# Side chains at the interface of a DUF6710 minibinder

The target is a DUF6710 family protein from Morganellaceae, or possibly one domain of it.

Target sequence: MWDSGVEPQEGTDARSDDFVNPYKFFFSDIFDVLDYDALQSCLTHETSYVADLSTSLILPCPWNYNRYVSALSSIGFHAGNPWEQDEMNHRVMIWLPWNIAFVFGGNHSITAGVLANEGMIIPDTVYDMSPLFSQVKTDGKFWYRNGTVFDKVTCHRRAALFELGRMLTSATE

Starting minibinder: QIDLGGLSKKSRKELKFVMKLFGAIDDDDDDDDDDLDDDERRFRRYLNREVDRAVRRLSRIFMRLT

Modelled complex:
């Protein structure tokens, strides 16, 4: 059970735990690989990382259409209301090395910033997820943990992204 | 870092593998779209586009480091 660390907010609409759950983004359950203590050891105290709404991979929760339309019409440089972070509302967790920002507050407003190609968010937490790469690999069909199949690849995009993280980590060592 | 003449055999093999996976994303985009409501369809389209963009951007960063 992965629970906690995600705060339900009025700006987020739950659809499916598997679809919007960061701990199931790459494969079925990150906690099959990194238990709670191991994940907490990935927490970095480096404060220079931000979620840049124009360049970072920003992963919101599913949309509410009326909130989406309202946010798009009222936010952005062209609407006379440049995107600005609201610390109480705009909540994100960053995973390195990809600099992925998972959104758990301010979903529609943050998505409006992404589409307007402007804004940045100081994250609540930043995790360096590189310890995954010593245990997990994929051949494009299966996910392997320490050489043993533990899951099937259901999304080639996410598998490519995962392996690219491994490559980036190795290139900067 | 940069000096690893970047394009070691290992690095080239890794990048080719990523490109092969990326070339297979058409299989990810099966015709489930007919059964999705409009909000689900928009969100799936956004997600796929943003992940694709990230793969391309991070690939370019990797090539510059190597």

All structures and binding outcomes here come from computation, not measurement.

## The binder's second helix and its ends

The first candidate makes the edits D52Y and R57Q in the starting design, our initial incumbent (the best design so far). Binder Asp52 forms a salt bridge with target Arg157, while binder Arg57 only grazes target Thr55. Predicted affinity falls sharply, and no reliable bound structure emerges. Losing the charge pair is the likelier cause, though the edits are not tested separately.

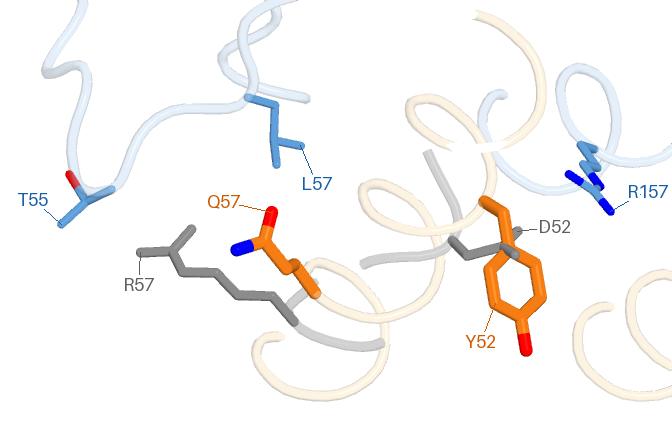
D52Y and R57Q near target Thr55, Leu57 and Arg157, with old side chains gray, new ones orange and target residues blue. The close-ups each come from a single predicted structure, whose polar contacts are dashed; the text follows the consensus of the predictions, so the two can differ.

Next come L21N and L58V. Leu21, on the binder's first helix, rests on target Ala159 and Ala160; Leu58, on the second, sits against target Trp98, Leu164 and Leu168. The modelled interface deteriorates severely, leaving the binder's placement uncertain. A polar amide and a shortened side chain could each weaken this nonpolar packing.

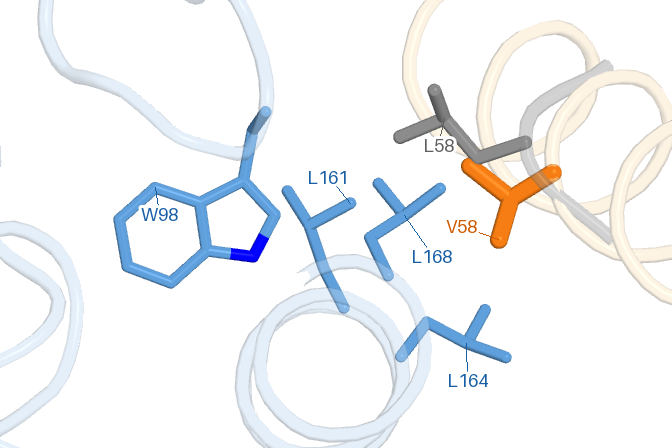
L58V beside target Trp98, Leu161, Leu164 and Leu168.

F62Q replaces a binder ring that lies across target Met167, Leu168 and Ala171. Computed binding goes down steeply, again without a trustworthy pose. This edit stands alone, so it suggests that the patch needs a broad hydrophobic partner, which glutamine cannot provide.

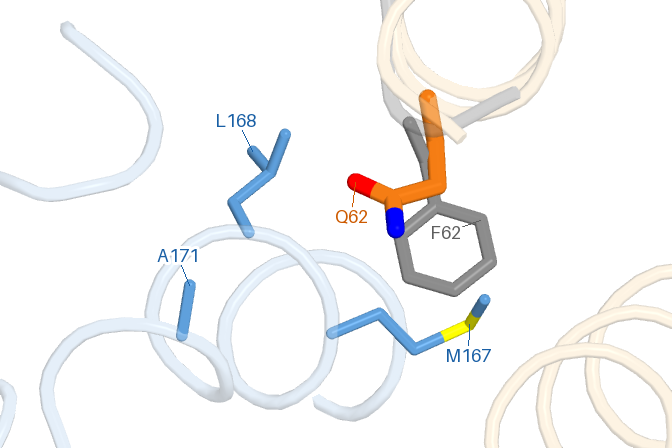
F62Q with target Met167, Leu168 and Ala171.

Q1G changes the binder's first residue, which has no lasting contact with the target. Predicted affinity holds about level, and the incumbent stays. Glycine makes no steady contact either, as suits a position outside the interface. Elsewhere, binder Phe43 loses touch with target Trp63.

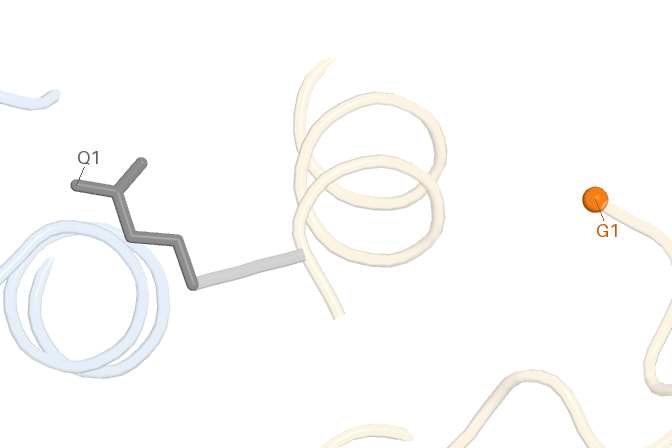
Q1G, with the old binder laid onto the new pose and no target residue near enough to draw.

L58V returns, now with I61V. Binder Leu58 meets target Trp98, Leu164 and Leu168, and binder Ile61 just brushes Leu168. The candidate comes out far behind in the prediction and cannot be placed with confidence. Both candidates containing L58V behave this way, hinting that valine is too short for the site, but neither isolates the edit.

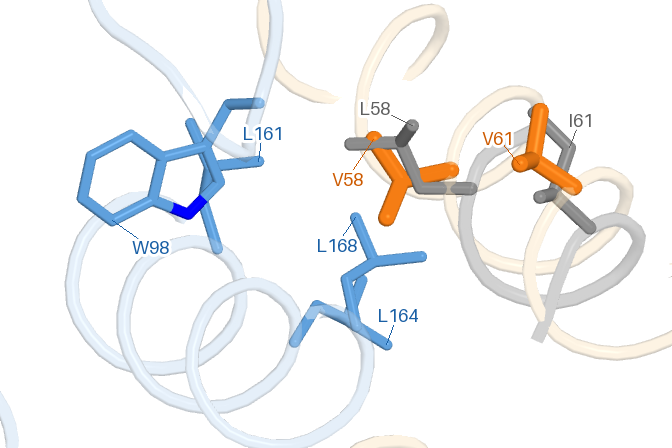
L58V and I61V near target Trp98, Leu161, Leu164 and Leu168.

## The target's loops around Pro60, Cys155 and Val20

F43Q acts on the binder's second helix, where Phe43 covers target Phe19 and the loop from Pro60 to Trp63. The modelled interface improves, and this candidate becomes the incumbent. Gln43 touches target Cys61 and donates a hydrogen bond to the backbone of Pro60. Loops often leave backbone groups exposed, so an amide may suit this spot better than a ring, despite covering less surface.

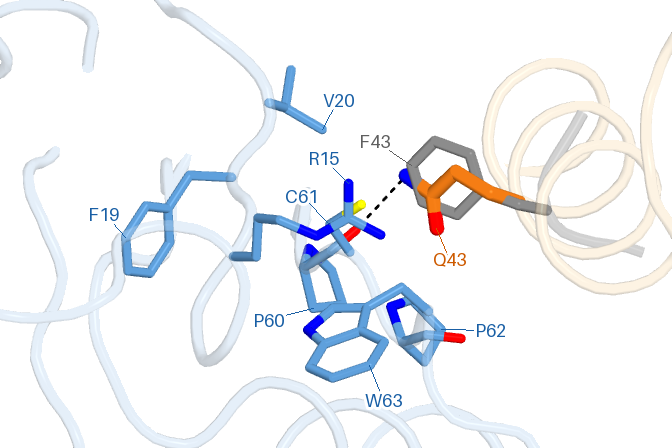
F43Q beside target Phe19, Val20 and the Pro60 to Trp63 loop.

L15E and D28P both lie in the first helix. Binder Leu15 leans on target Met167. Binder Asp28 contacts target Cys155 and His156, hydrogen bonds to the His156 side chain and the backbone of His156 and Arg157, and forms a salt bridge with Arg157. The pair is expected to reduce affinity. Glu15 hardly reaches Met167, and Pro28 keeps no steady contact. Proline cannot reproduce the polar network and glutamate is a poor partner for methionine, so either edit could be responsible.

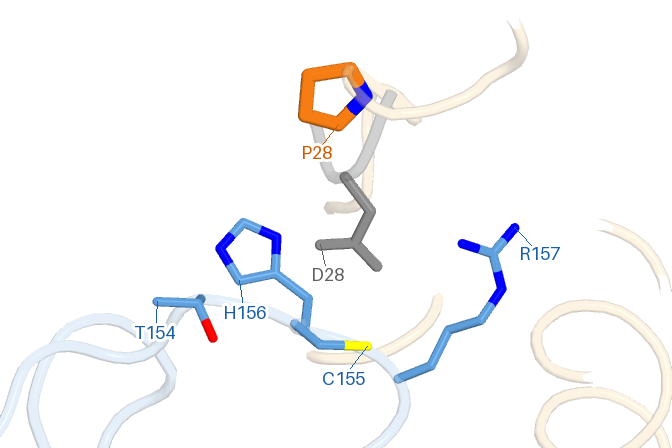
D28P next to target Thr154, Cys155, His156 and Arg157.

The following candidate combines E14Q, at a binder residue touching target Met167, with L47I, at one touching target Val20 and Leu59. Computed binding goes up, and both edits join F43Q in the incumbent. Gln14 still meets Met167, while Ile47 keeps Val20 but leaves Leu59. Binder Phe17 gains target Thr138, and binder Leu58 regains target Leu164, a contact that lapsed with F43Q. However, the Asp28 salt bridge and the Gln43 hydrogen bond disappear. Removing a charge beside methionine may help, but the contacts neither explain the gain clearly nor assign it to one edit.

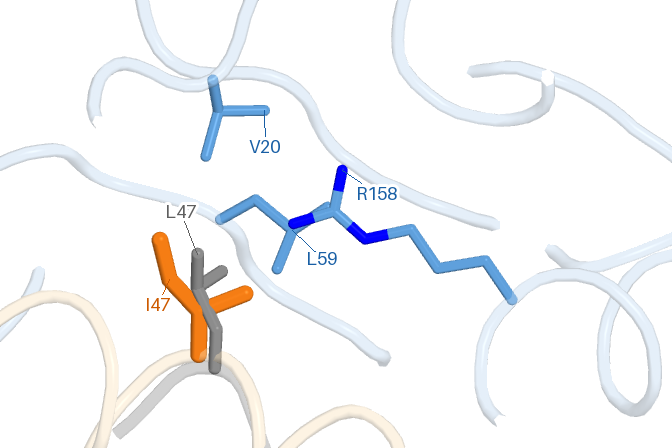
L47I with target Val20, Leu59 and Arg158.

## The target's Ala159 and Ala160

L21V and A54S alter binder Leu21, which rests on these alanines, and binder Ala54, which lies against target Leu57. Predicted affinity falls. Val21 keeps the alanines and adds target Gly140, and Ser54 still meets Leu57, but binder Phe17 loses target Thr138. Either a shifted first helix or a hydroxyl placed against leucine might be the cost.

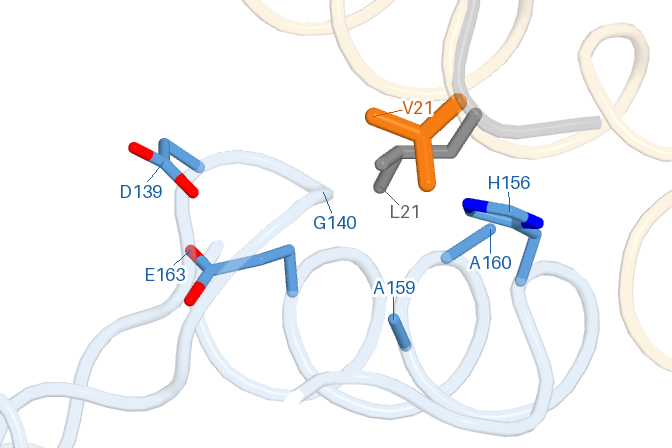
L21V near target Asp139, Gly140, Ala159, Ala160 and Glu163.

L21V is then tried alone, changing only the binder residue over the alanines. It comes out behind in the prediction, so this edit is unfavorable even without A54S. Val21 again adds target Gly140, and binder Val18 gains target Ala160 and Glu163, while binder Phe17 loses Thr138 and Glu163. The shorter, branched side chain probably reseats the helix at Phe17's expense.

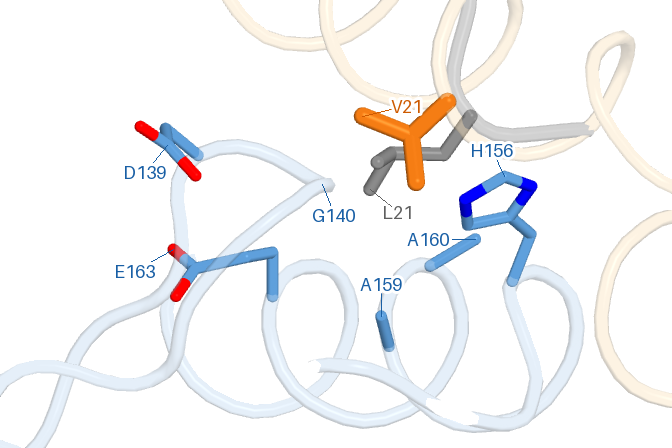
L21V on its own, with target Gly140, Ala159, Ala160 and Glu163.

## The target's Tyr65 and Arg157

R42W puts tryptophan on the second helix where binder Arg42 lies against target Tyr65. Computed binding is essentially unchanged, and the edit is not kept. Trp42 reaches target Trp63 and Tyr68 as well as Tyr65. The contacts do not reveal why this extra aromatic packing brings no gain.

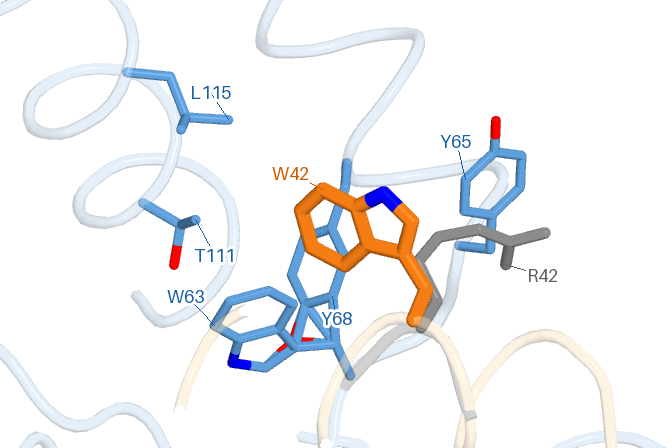
R42W among target Trp63, Tyr65 and Tyr68.

V51I enlarges binder Val51, which touches target Arg157 and Leu161. The candidate finishes about even in the prediction, so valine remains. Ile51 keeps Arg157 and exchanges Leu161 for target Phe25 and Leu57, apparently a trade of similar hydrophobic contacts.

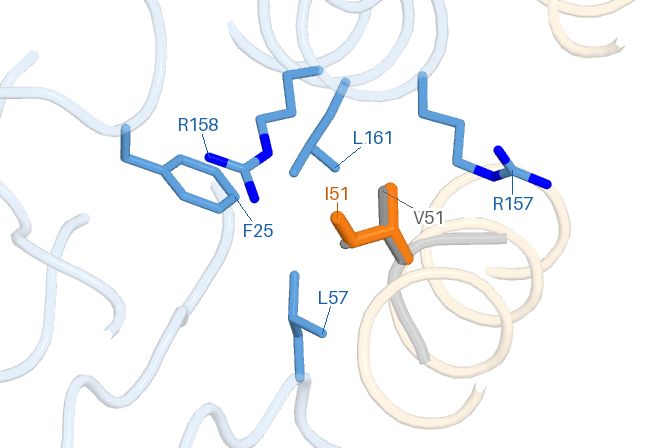
V51I with target Phe25, Leu57, Arg157 and Leu161.

## Around the target's Asp139 and its Arg157 to Ala171 helix

L21V is now paired with F62Y. In the incumbent, binder Leu21 covers target Ala159 and Ala160, and binder Phe62 meets target Met167 and Ala171. The modelled interface deteriorates. Tyr62 retains the ring's contacts and adds target Leu168, whereas Val21 trades Ala159 for Gly140. Binder Phe17 again loses Thr138, and binder Asp28 loses its hydrogen bond to the His156 backbone. Since L21V is unfavorable alone, tyrosine's own effect remains unclear.

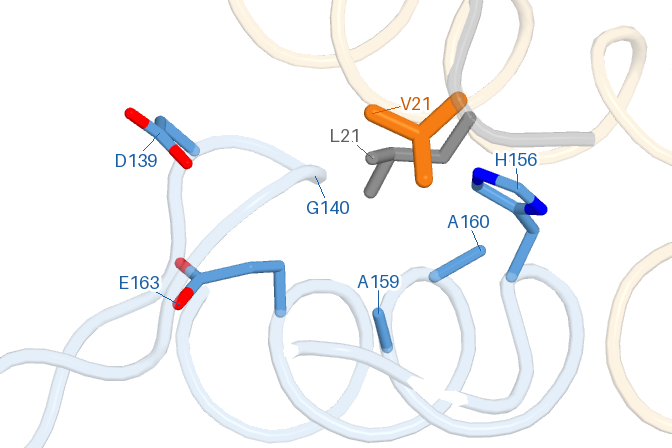
L21V beside target Asp139, Gly140, Ala159 and Ala160.

L21A and V55I shrink one binder residue and enlarge another: Leu21 on the target alanines, and Val55 against target Ala160, Leu161 and Leu164. Together they are expected to reduce affinity. Ala21 only skims target Asp139 and Gly140, and Ile55 contacts Arg157 and Leu161. Binder Phe22 picks up Asp139, Gly140 and Ala159, while Phe17 loses its usual partners. The first helix seems to shift again, although V55I may also contribute.

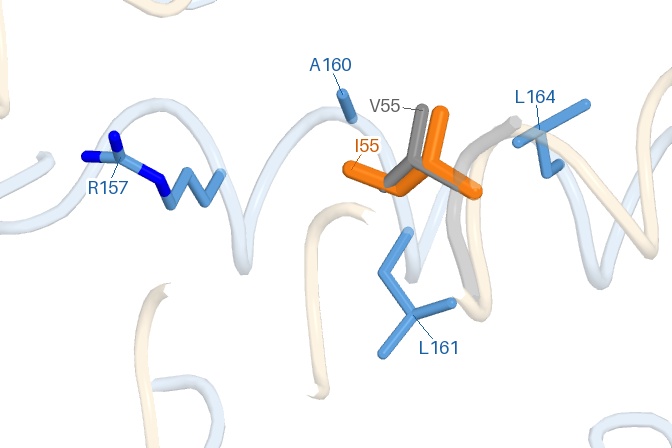
V55I with target Arg157, Ala160, Leu161 and Leu164.

F17I and L21Y change neighbors on the first helix. Binder Phe17 lies against target Thr138, Asp139 and Glu163, with Leu21 a turn away on the alanines. Computed binding goes down. Ile17 has no stable contact, and Tyr21 leaves the alanines for Asp139 and Gly140, hydrogen bonding to the Asp139 backbone. That bond apparently cannot offset the lost packing and the loss of binder Asp28's hydrogen bonds to target His156.

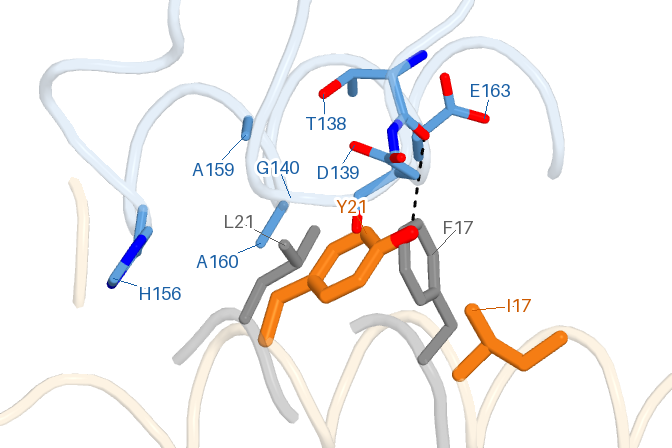
F17I and L21Y near target Thr138, Asp139, Gly140, Ala159, Ala160 and Glu163.

F17A removes only the binder ring that meets target Thr138, Asp139 and Glu163. Predicted affinity falls. Ala17 makes no lasting contact, binder Leu21 loses target Ala159, and binder Asp28 loses target Cys155 and its bond to the His156 backbone. New contacts with target Phe19 and Tyr65 do not compensate. The ring probably helps hold the whole first helix in place.

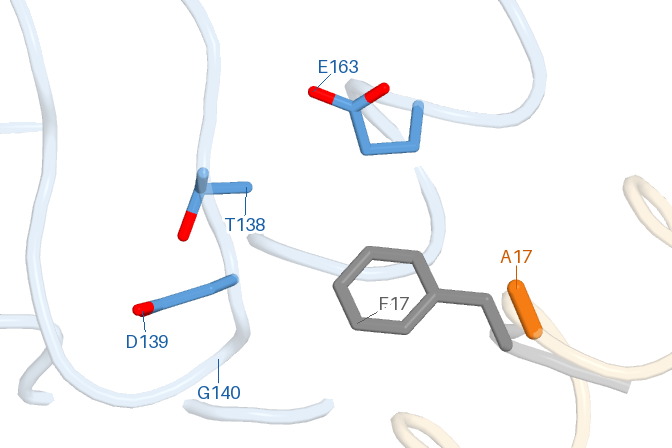
F17A with target Thr138, Asp139, Gly140 and Glu163.

## The interface as a whole

The best design carries E14Q, F43Q and L47I. It comes out ahead of the start in the prediction, and its interface is modelled with confidence.

Final minibinder: QIDLGGLSKKSRKQLKFVMKLFGAIDDDDDDDDDDLDDDERRQRRYINREVDRAVRRLSRIFMRLT

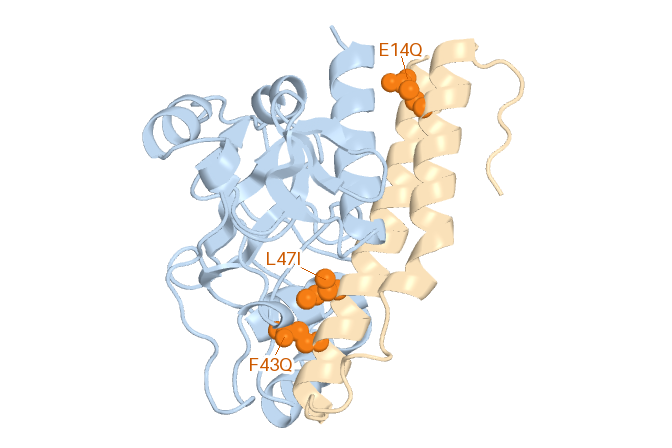
The final complex, with the target pale blue, the binder pale orange and side chains that differ from the start as orange spheres.

The predictions favor hydrophobic cover along the target helix from Ala159 to Ala171. Binder position 62 needs a large nonpolar group, with phenylalanine the supported choice, and position 21 prefers leucine over the target's alanines. Phe17 should stay against target Thr138, Asp139 and Glu163. Leu58, beside target Trp98, Leu164 and Leu168, also looks important, though it was only changed in paired edits.

With that same caveat, the predictions favor acidic residues near target His156 and Arg157, notably binder Asp28 and Asp52. They prefer glutamine to phenylalanine at binder position 43, beside the target's Pro60 loop, and they favor Gln14 and Ile47 as a pair. Binder positions 1, 42 and 51 tolerate the replacements tried, without predicted benefit.

Avoid shrinking the hydrophobic anchors or making them polar, and avoid removing the acids that face His156 and Arg157. Added contacts do not by themselves raise predicted affinity, especially when they displace existing ones.